The starting design was a nanobody modeled against a DUF1795 domain-containing protein from Planctomycetia, with all three CDRs and part of its framework lying on the target. The structures and effects on binding described here were all computed, and none has been tested by experiment.

Target: MSASYEKFGVRFLYPENWAVAEEQLNEWPRSVSVQSPTGAYWELQVYPSRMSPVRLTNEVLEAMRQIYTDIESKAVTEDLWSVTAKGYDLDFFCLDFLITCSVRCFRVGSRTCLLTCQAESREFESQQAVFAAITKSLLDNA

Starting nanobody: QVQLVETGGGLVQPGGSLRLSCTASGFTLNSFFMTWYRQAPGKQRELVAVIFVRTDKTNYTDSVRGRFTISRDNTKNMVYLQMNSLKPEDTAVYYCNVNLRISWGQGTQVTVSS

Structure prediction before any mutation:
């Protein structure tokens, strides 16, 4: 069963047992996330102008490197249904927990979307198809 | 909307104790990673403690192991850091976070000085 989110020009479907959280910093960027009962985390940040996906994702990677000094990163260019996204696949330890994080940035119209999918690495593997379905539902309405 | 607010910092002498609190508002707390970080002047922000809520497993950076305890109260949407046997090197701004996000609150200053 799926639920629907529709606010500030963003619409996507997500599993109904996932929790929604919203964050607004000043006015932009705007943020919404959905989180599974098992700790999988899908977050969308929307910027009000066309920004460089490479620059924005590099800023994210640099922020992560300042915290997780052993972070492993792989640059990715990925075709997502209606857009091409740039970003990183990241693996790092949060103390003894192995975390997988996927960062993707793409432009939609006059705006820029930064998408982060994250979970403990085994959970990330089990939820990849769900992350993809949420993302596809977002892009189907873009 | 999600907000995380850190409180409980202050000035304390070496060997003293403080209890930091992190209040979550704007949602029912279902986060599975709750964390504390700290940032000393001129240094990078570093991870201090983590709790995986589903299993209640915790871990700590080596420099605080045995002295600091992370805990939570889901009924109050709160995360705590009990800090005992404080040392001058624990002086920092302390931040809480959920789900390992890279956005931060204002934090709470802890100063350990004689």
């Amino acid at each position: 069963m799926s639920a629907s989110y529709e606010k500030f020009g963003v619409r996507f479907l997500y599993p109904e047992n996932w929790a929604v959280a919203e964050e607004q910093l000043n006015e932009w960027p705007r943020s919404v996330s959905v989180q599974s009962p098992t700790g999988a985390y899908w977050e969308l940040q929307v910027y009000p102008s066309r920004m460089s996906p490479v620059r924005l994702t590099n800023e994210v990677l640099e922020a992560m490197r300042q915290i997780y000094t052993d972070i492993e990163s792989k640059a990715v260019t990925e075709d997502l249904w209606s857009v091409t996204a740039k970003g990183y696949d990241l693996d790092f330890f949060c103390l003894d927990f192995l975390i997988t994080c996927s960062v993707r940035c793409f432009r939609v119209g006059s705006r820029t979307c930064l998408l982060t999918c994250q979970a403990e690495s085994r959970e990330f593997e089990s939820q990849q198809a769900v992350f993809a379905a949420i993302t596809k539902s977002l892009l189907d309405n873009a | 909307q999600v907000q995380l607010v850190e409180t409980g910092g202050g000035l304390v002498q070496p060997g003293g104790s403080l209890r930091l609190s992190c209040t979550a508002s704007g949602f029912t707390l279902n986060s599975f990673f709750m964390t504390w970080y700290r940032q000393a002047p001129g240094k990078q922000r570093e991870l201090v403690a983590v709790i995986f809520v589903r299993t209640d497993k915790t871990n700590y950076t080596d420099s605080v192991r045995g002295r600091f305890t992370i805990s939570r109260d889901n009924t109050k949407n709160m995360v705590y850091l009990q800090m005992n046997s404080l040392k001058p090197e624990d002086t920092a701004v302390y931040y809480c976070n959920v789900n390992l996000r890279i956005s931060w609150g204002q934090g709470t200053q802890v100063t350990v000085s004689s």

Numbering runs sequentially along each chain and follows no antibody scheme. The binder's Phe33, Leu47, Val50 and Phe52 covered a hydrophobic patch formed by target Cys94, Leu95, Phe97 and Ile99. CDR3 reached from the strands carrying target Gln35, Tyr41 and Gln118 to the helix carrying Val60 and Met64. Each candidate was compared with the parent sequence, the best design up to that point.

The mutation N99L had a negative predicted effect. In CDR3, Asn99 had hydrogen-bonded to target Gln35 and, through its backbone, to Gln118, while resting on Tyr41. Leucine instead touched target Cys94 and Ile99, which the binder's Leu100 no longer reached. Polar contacts had apparently been traded for packing that a neighbor already supplied.

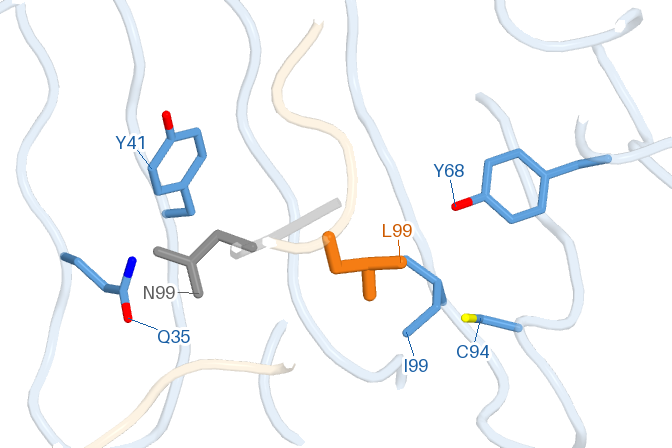
N99L is shown near target Gln35, Tyr41, Cys94 and Ile99, with the old side chain gray, the new one orange and target residues blue. Here and below, any dashes link polar atoms that lie close in one sampled model; the text follows the consensus of the predictions, so the two can differ.

For R54H/L100R, the predicted effect was neutral. In CDR2, Arg54 had only grazed target Pro37, whereas histidine hydrogen-bonded to Gln35. Arg100 exchanged leucine's packing around target Phe92, Cys94 and Ile99 for a salt bridge with Glu43 and contact with Met64 and Thr116. The pose shifted and the binder's Val2 lost its hold, so gains and losses may have canceled.

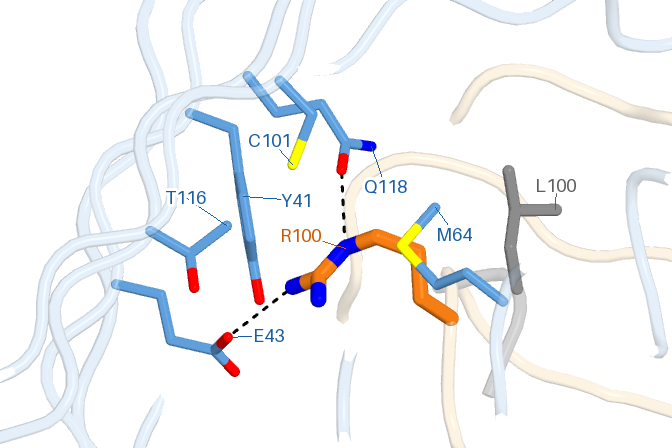
L100R is shown near target Glu43, Met64 and Thr116, with the old binder laid onto the new pose.

N99T/L100F also left predicted binding essentially unchanged. Thr99 lacked asparagine's hydrogen bonds and merely brushed target Gln118, while Phe100 kept only the Ile99 and Gln118 portion of leucine's packing. The contacts do not explain why these losses were tolerated.

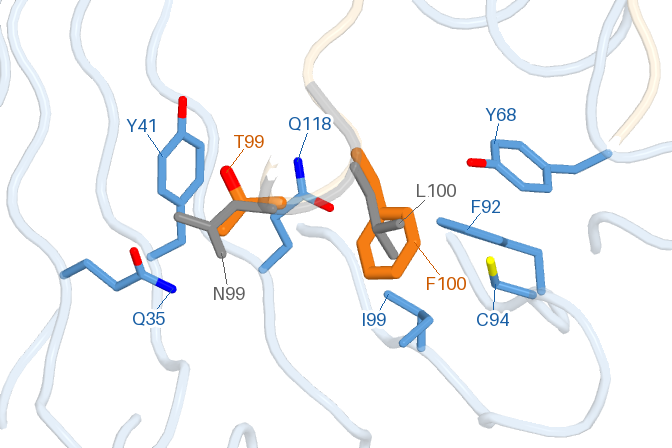
N99T/L100F is shown with target Gln35, Tyr41, Ile99 and Gln118.

The candidate F33I/F52S/R101N was neutral in its predicted effect. The smaller Ile33 and Ser52 both still touched target Phe97, although position 33 lost target Ile99. Asn101 gave up arginine's salt bridge with target Glu23 and its packing on Tyr41. Neither these aromatic rings nor that charge seemed essential in this pose.

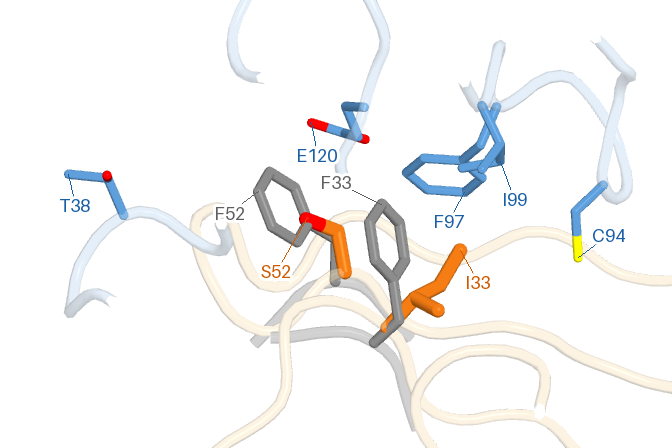
F33I and F52S are shown beside target Phe97 and Ile99.

With V50K, the predicted effect was strongly negative. Val50 in CDR2 had packed against target Cys94, Leu95 and Phe97, and with lysine the complex could not be modeled with confidence. A long, charged side chain was probably hard to bury on that nonpolar surface.

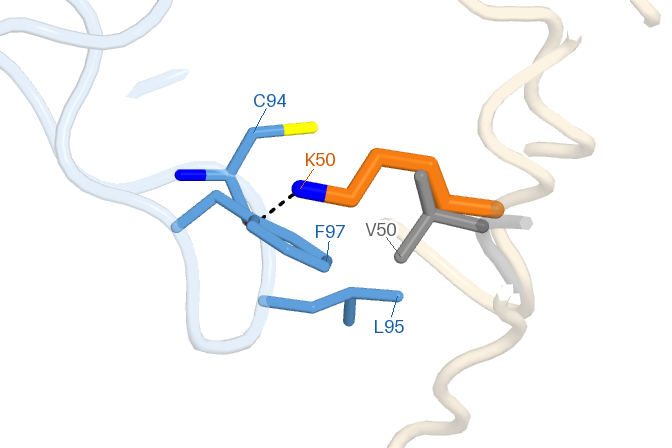
V50K is shown with target Cys94, Leu95 and Phe97.

N30E/V50A made no appreciable predicted difference. Glu30 in CDR1 lost the backbone hydrogen bond that asparagine had made to target Gln35. Ala50 kept target Phe97 but no longer reached Cys94 or Leu95, suggesting that a smaller nonpolar residue could be accommodated.

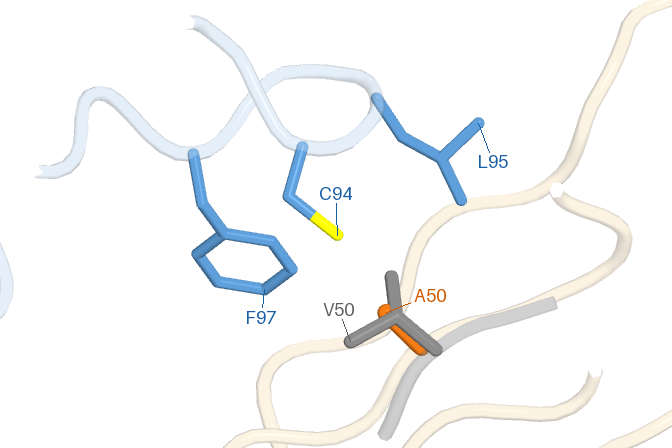
V50A is shown with target Cys94, Leu95 and Phe97.

The predicted effect of N30H was neutral as well. Histidine preserved the backbone hydrogen bond to target Gln35, which needs no particular side chain, and added packing on Ala19 to no evident benefit.

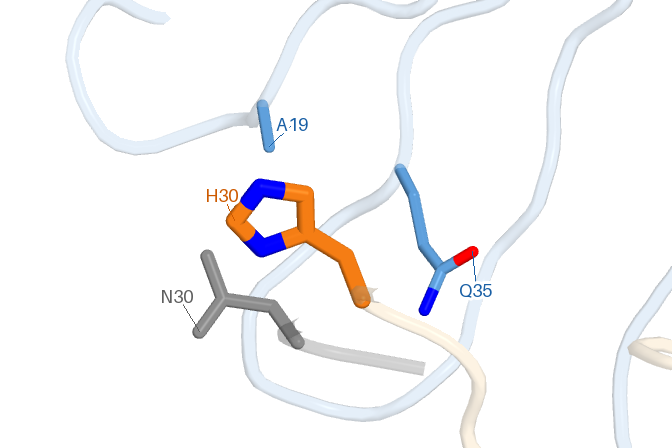
N30H is shown near target Ala19 and Gln35.

R54K had a negligible predicted effect. Lysine retained the positive charge and rested on target Thr38, where arginine had skimmed Pro37. Contact with this target loop seemed to matter little.

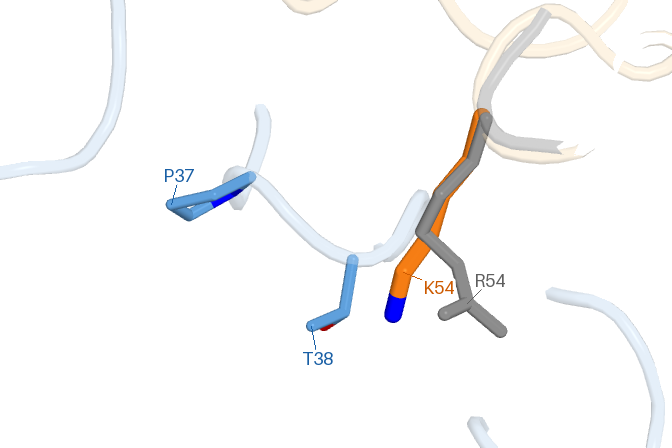
R54K is shown beside target Pro37 and Thr38.

For F52L/N59F/R101F, the predicted effect was strongly negative, and no reliable pose emerged. In the parent sequence, Phe52 had packed on target Phe97, Asn59 had touched Leu95 and hydrogen-bonded to Asp96, and Arg101 had paired with Glu23. Positions 52 and 101 had tolerated other changes, which cast suspicion on N59F, but no candidate isolated it.

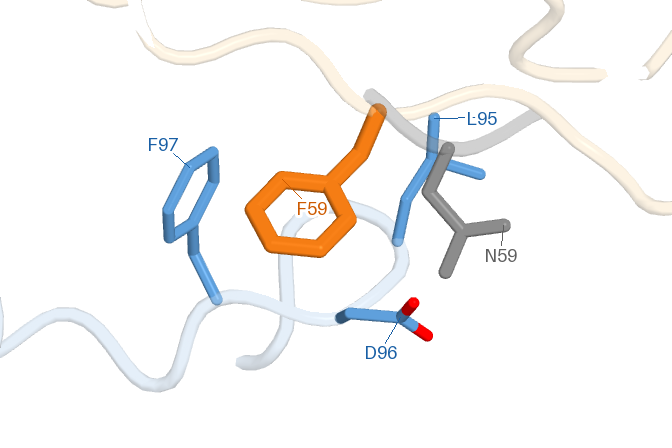
N59F is shown with target Leu95, Asp96 and Phe97.

V50M gave a negative predicted effect. Methionine touched the same target residues as valine, Cys94, Leu95 and Phe97, so the local contacts alone do not account for it. Taken with the lysine and alanine results, it suggested limited room for a long side chain.

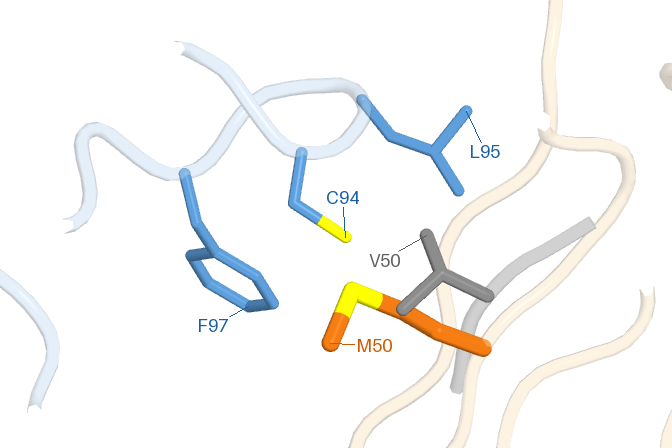
V50M is shown against target Cys94, Leu95 and Phe97.

N30T was predicted to be neutral. Threonine lost the backbone hydrogen bond and scarcely reached target Gln35, which the binder's Phe32 now contacted. Position 30 again appeared permissive.

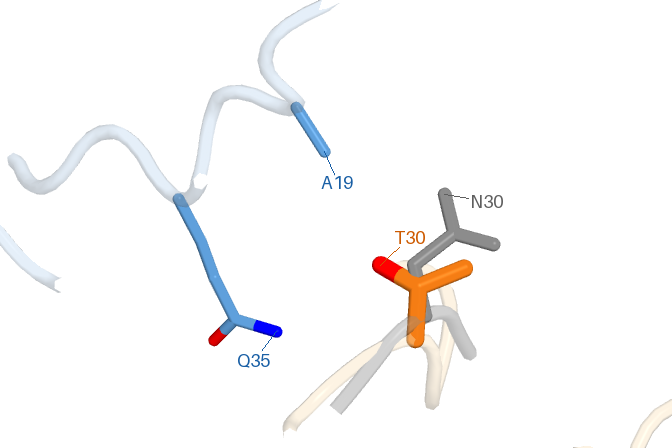
N30T is shown near target Ala19 and Gln35.

The predicted effect of I102L was positive, and this candidate became the parent sequence. In CDR3, isoleucine had packed on target Val60 and Met64, while leucine kept only Met64. The binder's Phe32 also moved from target Gly39 to Gln35. Leucine's different branching may have suited the helix surface, though the contacts offer no clear reason.

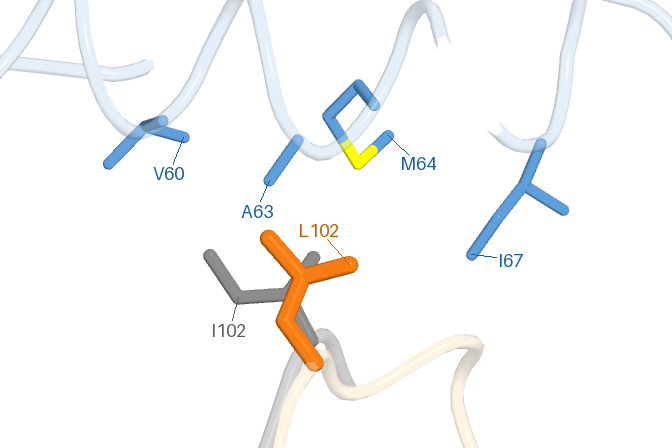
I102L is shown against target Val60, Ala63, Met64 and Ile67.

V50F/K57R had a strongly negative predicted effect. Phe50 kept target Cys94 and Phe97 but lost Leu95, while Arg57 lay on Phe97 as lysine had. Crowding at position 50 would fit the earlier substitutions there, although a contribution from K57R could not be excluded.

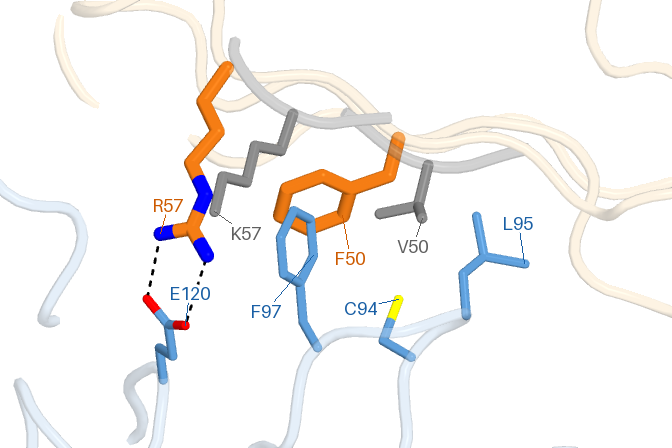
V50F/K57R is shown with target Cys94, Leu95, Phe97 and Glu120.

For N30S/S31R/F32N, the predicted effect was positive, making this the new parent sequence. Ser30 made a backbone hydrogen bond to target Gln35, where Asn30 had by then lacked a stable contact. Serine at position 31 had touched target Pro37, whereas arginine formed salt bridges with Glu23 and Glu43 and a backbone hydrogen bond to Gln35. Asn32 replaced phenylalanine's packing on target Gln35 with hydrogen bonds to Gln118 and the Gly39 backbone, plus contact with Tyr41.

The pose shifted, bringing the binder's Phe33 onto target Tyr68 and Phe92. CDR1 plausibly now matched the polar, acidic face of the strands better, but the credit belonged to the mutations as a group.

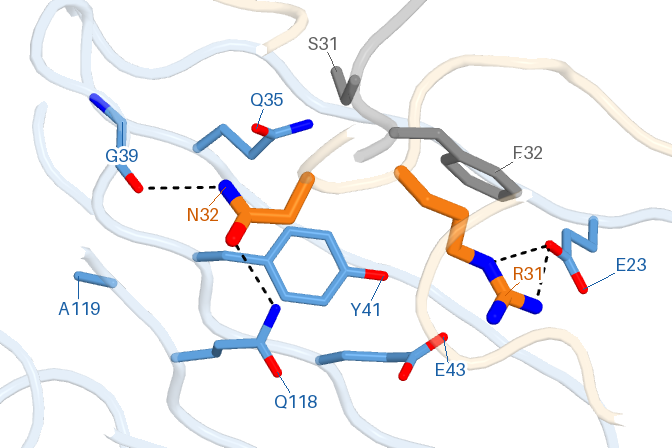
S31R and F32N are shown with target Glu23, Gln35, Gly39, Tyr41, Glu43 and Gln118, with the old binder laid onto the new pose.

L100P/R101G produced a positive predicted effect and was carried forward. In the shifted pose, Leu100 had packed on target Tyr41, Met64 and Thr116, and proline retained Tyr41 and Thr116. Arg101 had been only glancing off target Ile67, and glycine made no lasting contact. The binder's Arg31 gained target Tyr41 but lost Glu43. Proline restricts the backbone and glycine permits unusual angles, so the pair may have favored a suitable CDR3 turn.

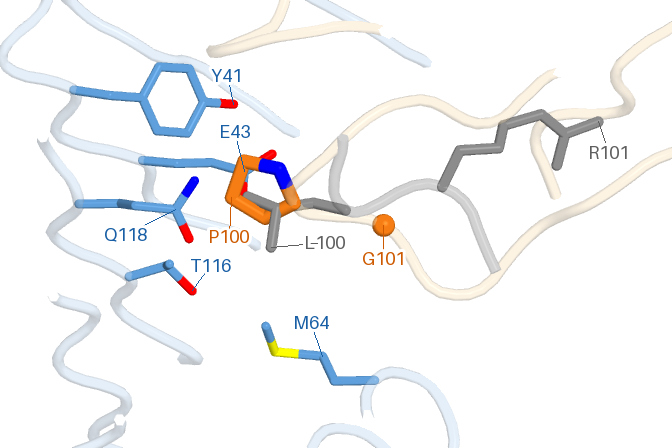
L100P/R101G is shown near target Tyr41, Met64 and Thr116.

With N99V, the predicted effect was strongly negative. Valine gave up asparagine's hydrogen bond to target Gln118 and packed on Tyr68 and Phe92, while the binder's Phe33 and Leu47 both lost Tyr68. Like leucine, it seemed to compete with neighbors for hydrophobic surface, whereas the polar threonine had been tolerated alongside L100F.

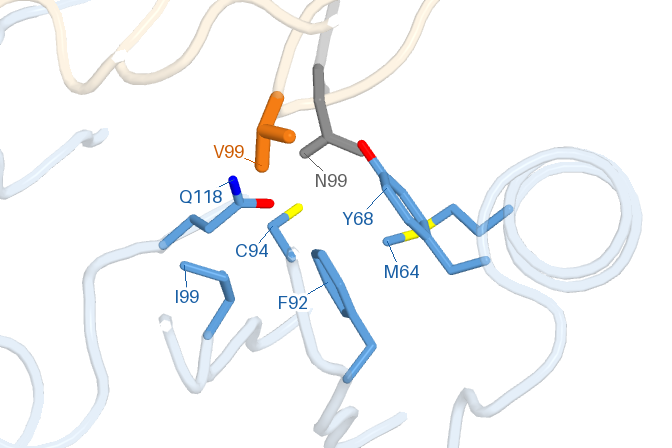
N99V is shown with target Tyr68, Phe92 and Gln118.

The best design overall carried N30S/S31R/F32N/L100P/R101G/I102L. Its predicted binding was far better than that of the starting design, and its interface was modeled with confidence.

Final nanobody: QVQLVETGGGLVQPGGSLRLSCTASGFTLSRNFMTWYRQAPGKQRELVAVIFVRTDKTNYTDSVRGRFTISRDNTKNMVYLQMNSLKPEDTAVYYCNVNPGLSWGQGTQVTVSS

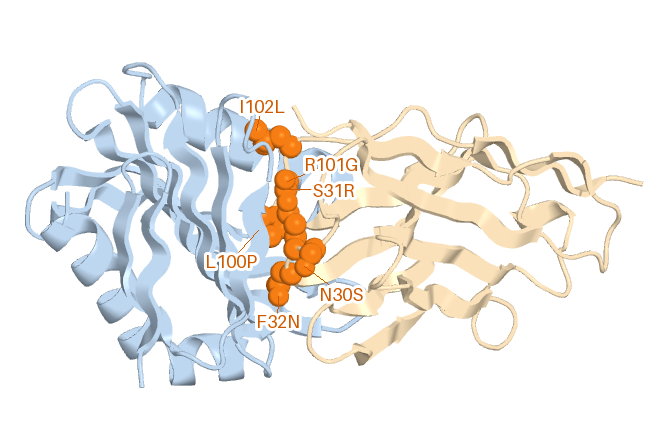
The final complex is shown with the target pale blue, the binder pale orange and the side chains that differ from the start as orange spheres.

The predictions favored a binder that matched both the hydrophobic and the polar parts of this target. On the hydrophobic side, Phe33, Leu47, Val50 and Phe52 together covered target Tyr68, Phe92, Cys94, Leu95, Phe97 and Ile99, with a small nonpolar side chain preferred at position 50. At the edge of that patch, the binder's Asn59 hydrogen-bonded to the target's backbone and Lys57 paired with target Glu120.

On the polar side, the favored design placed a positive Arg31 against target Glu23, and the hydrogen-bonding Asn32 and Asn99 at target Gln118, with Asn32 also reaching Gln35. In CDR3, it combined a Pro100–Gly101 pair with Leu102, while binder positions 30 and 54 tolerated variation. The predictions argued against long, bulky or charged residues at binder position 50, hydrophobic replacements for Asn99 and, less certainly, an aromatic ring in place of Asn59.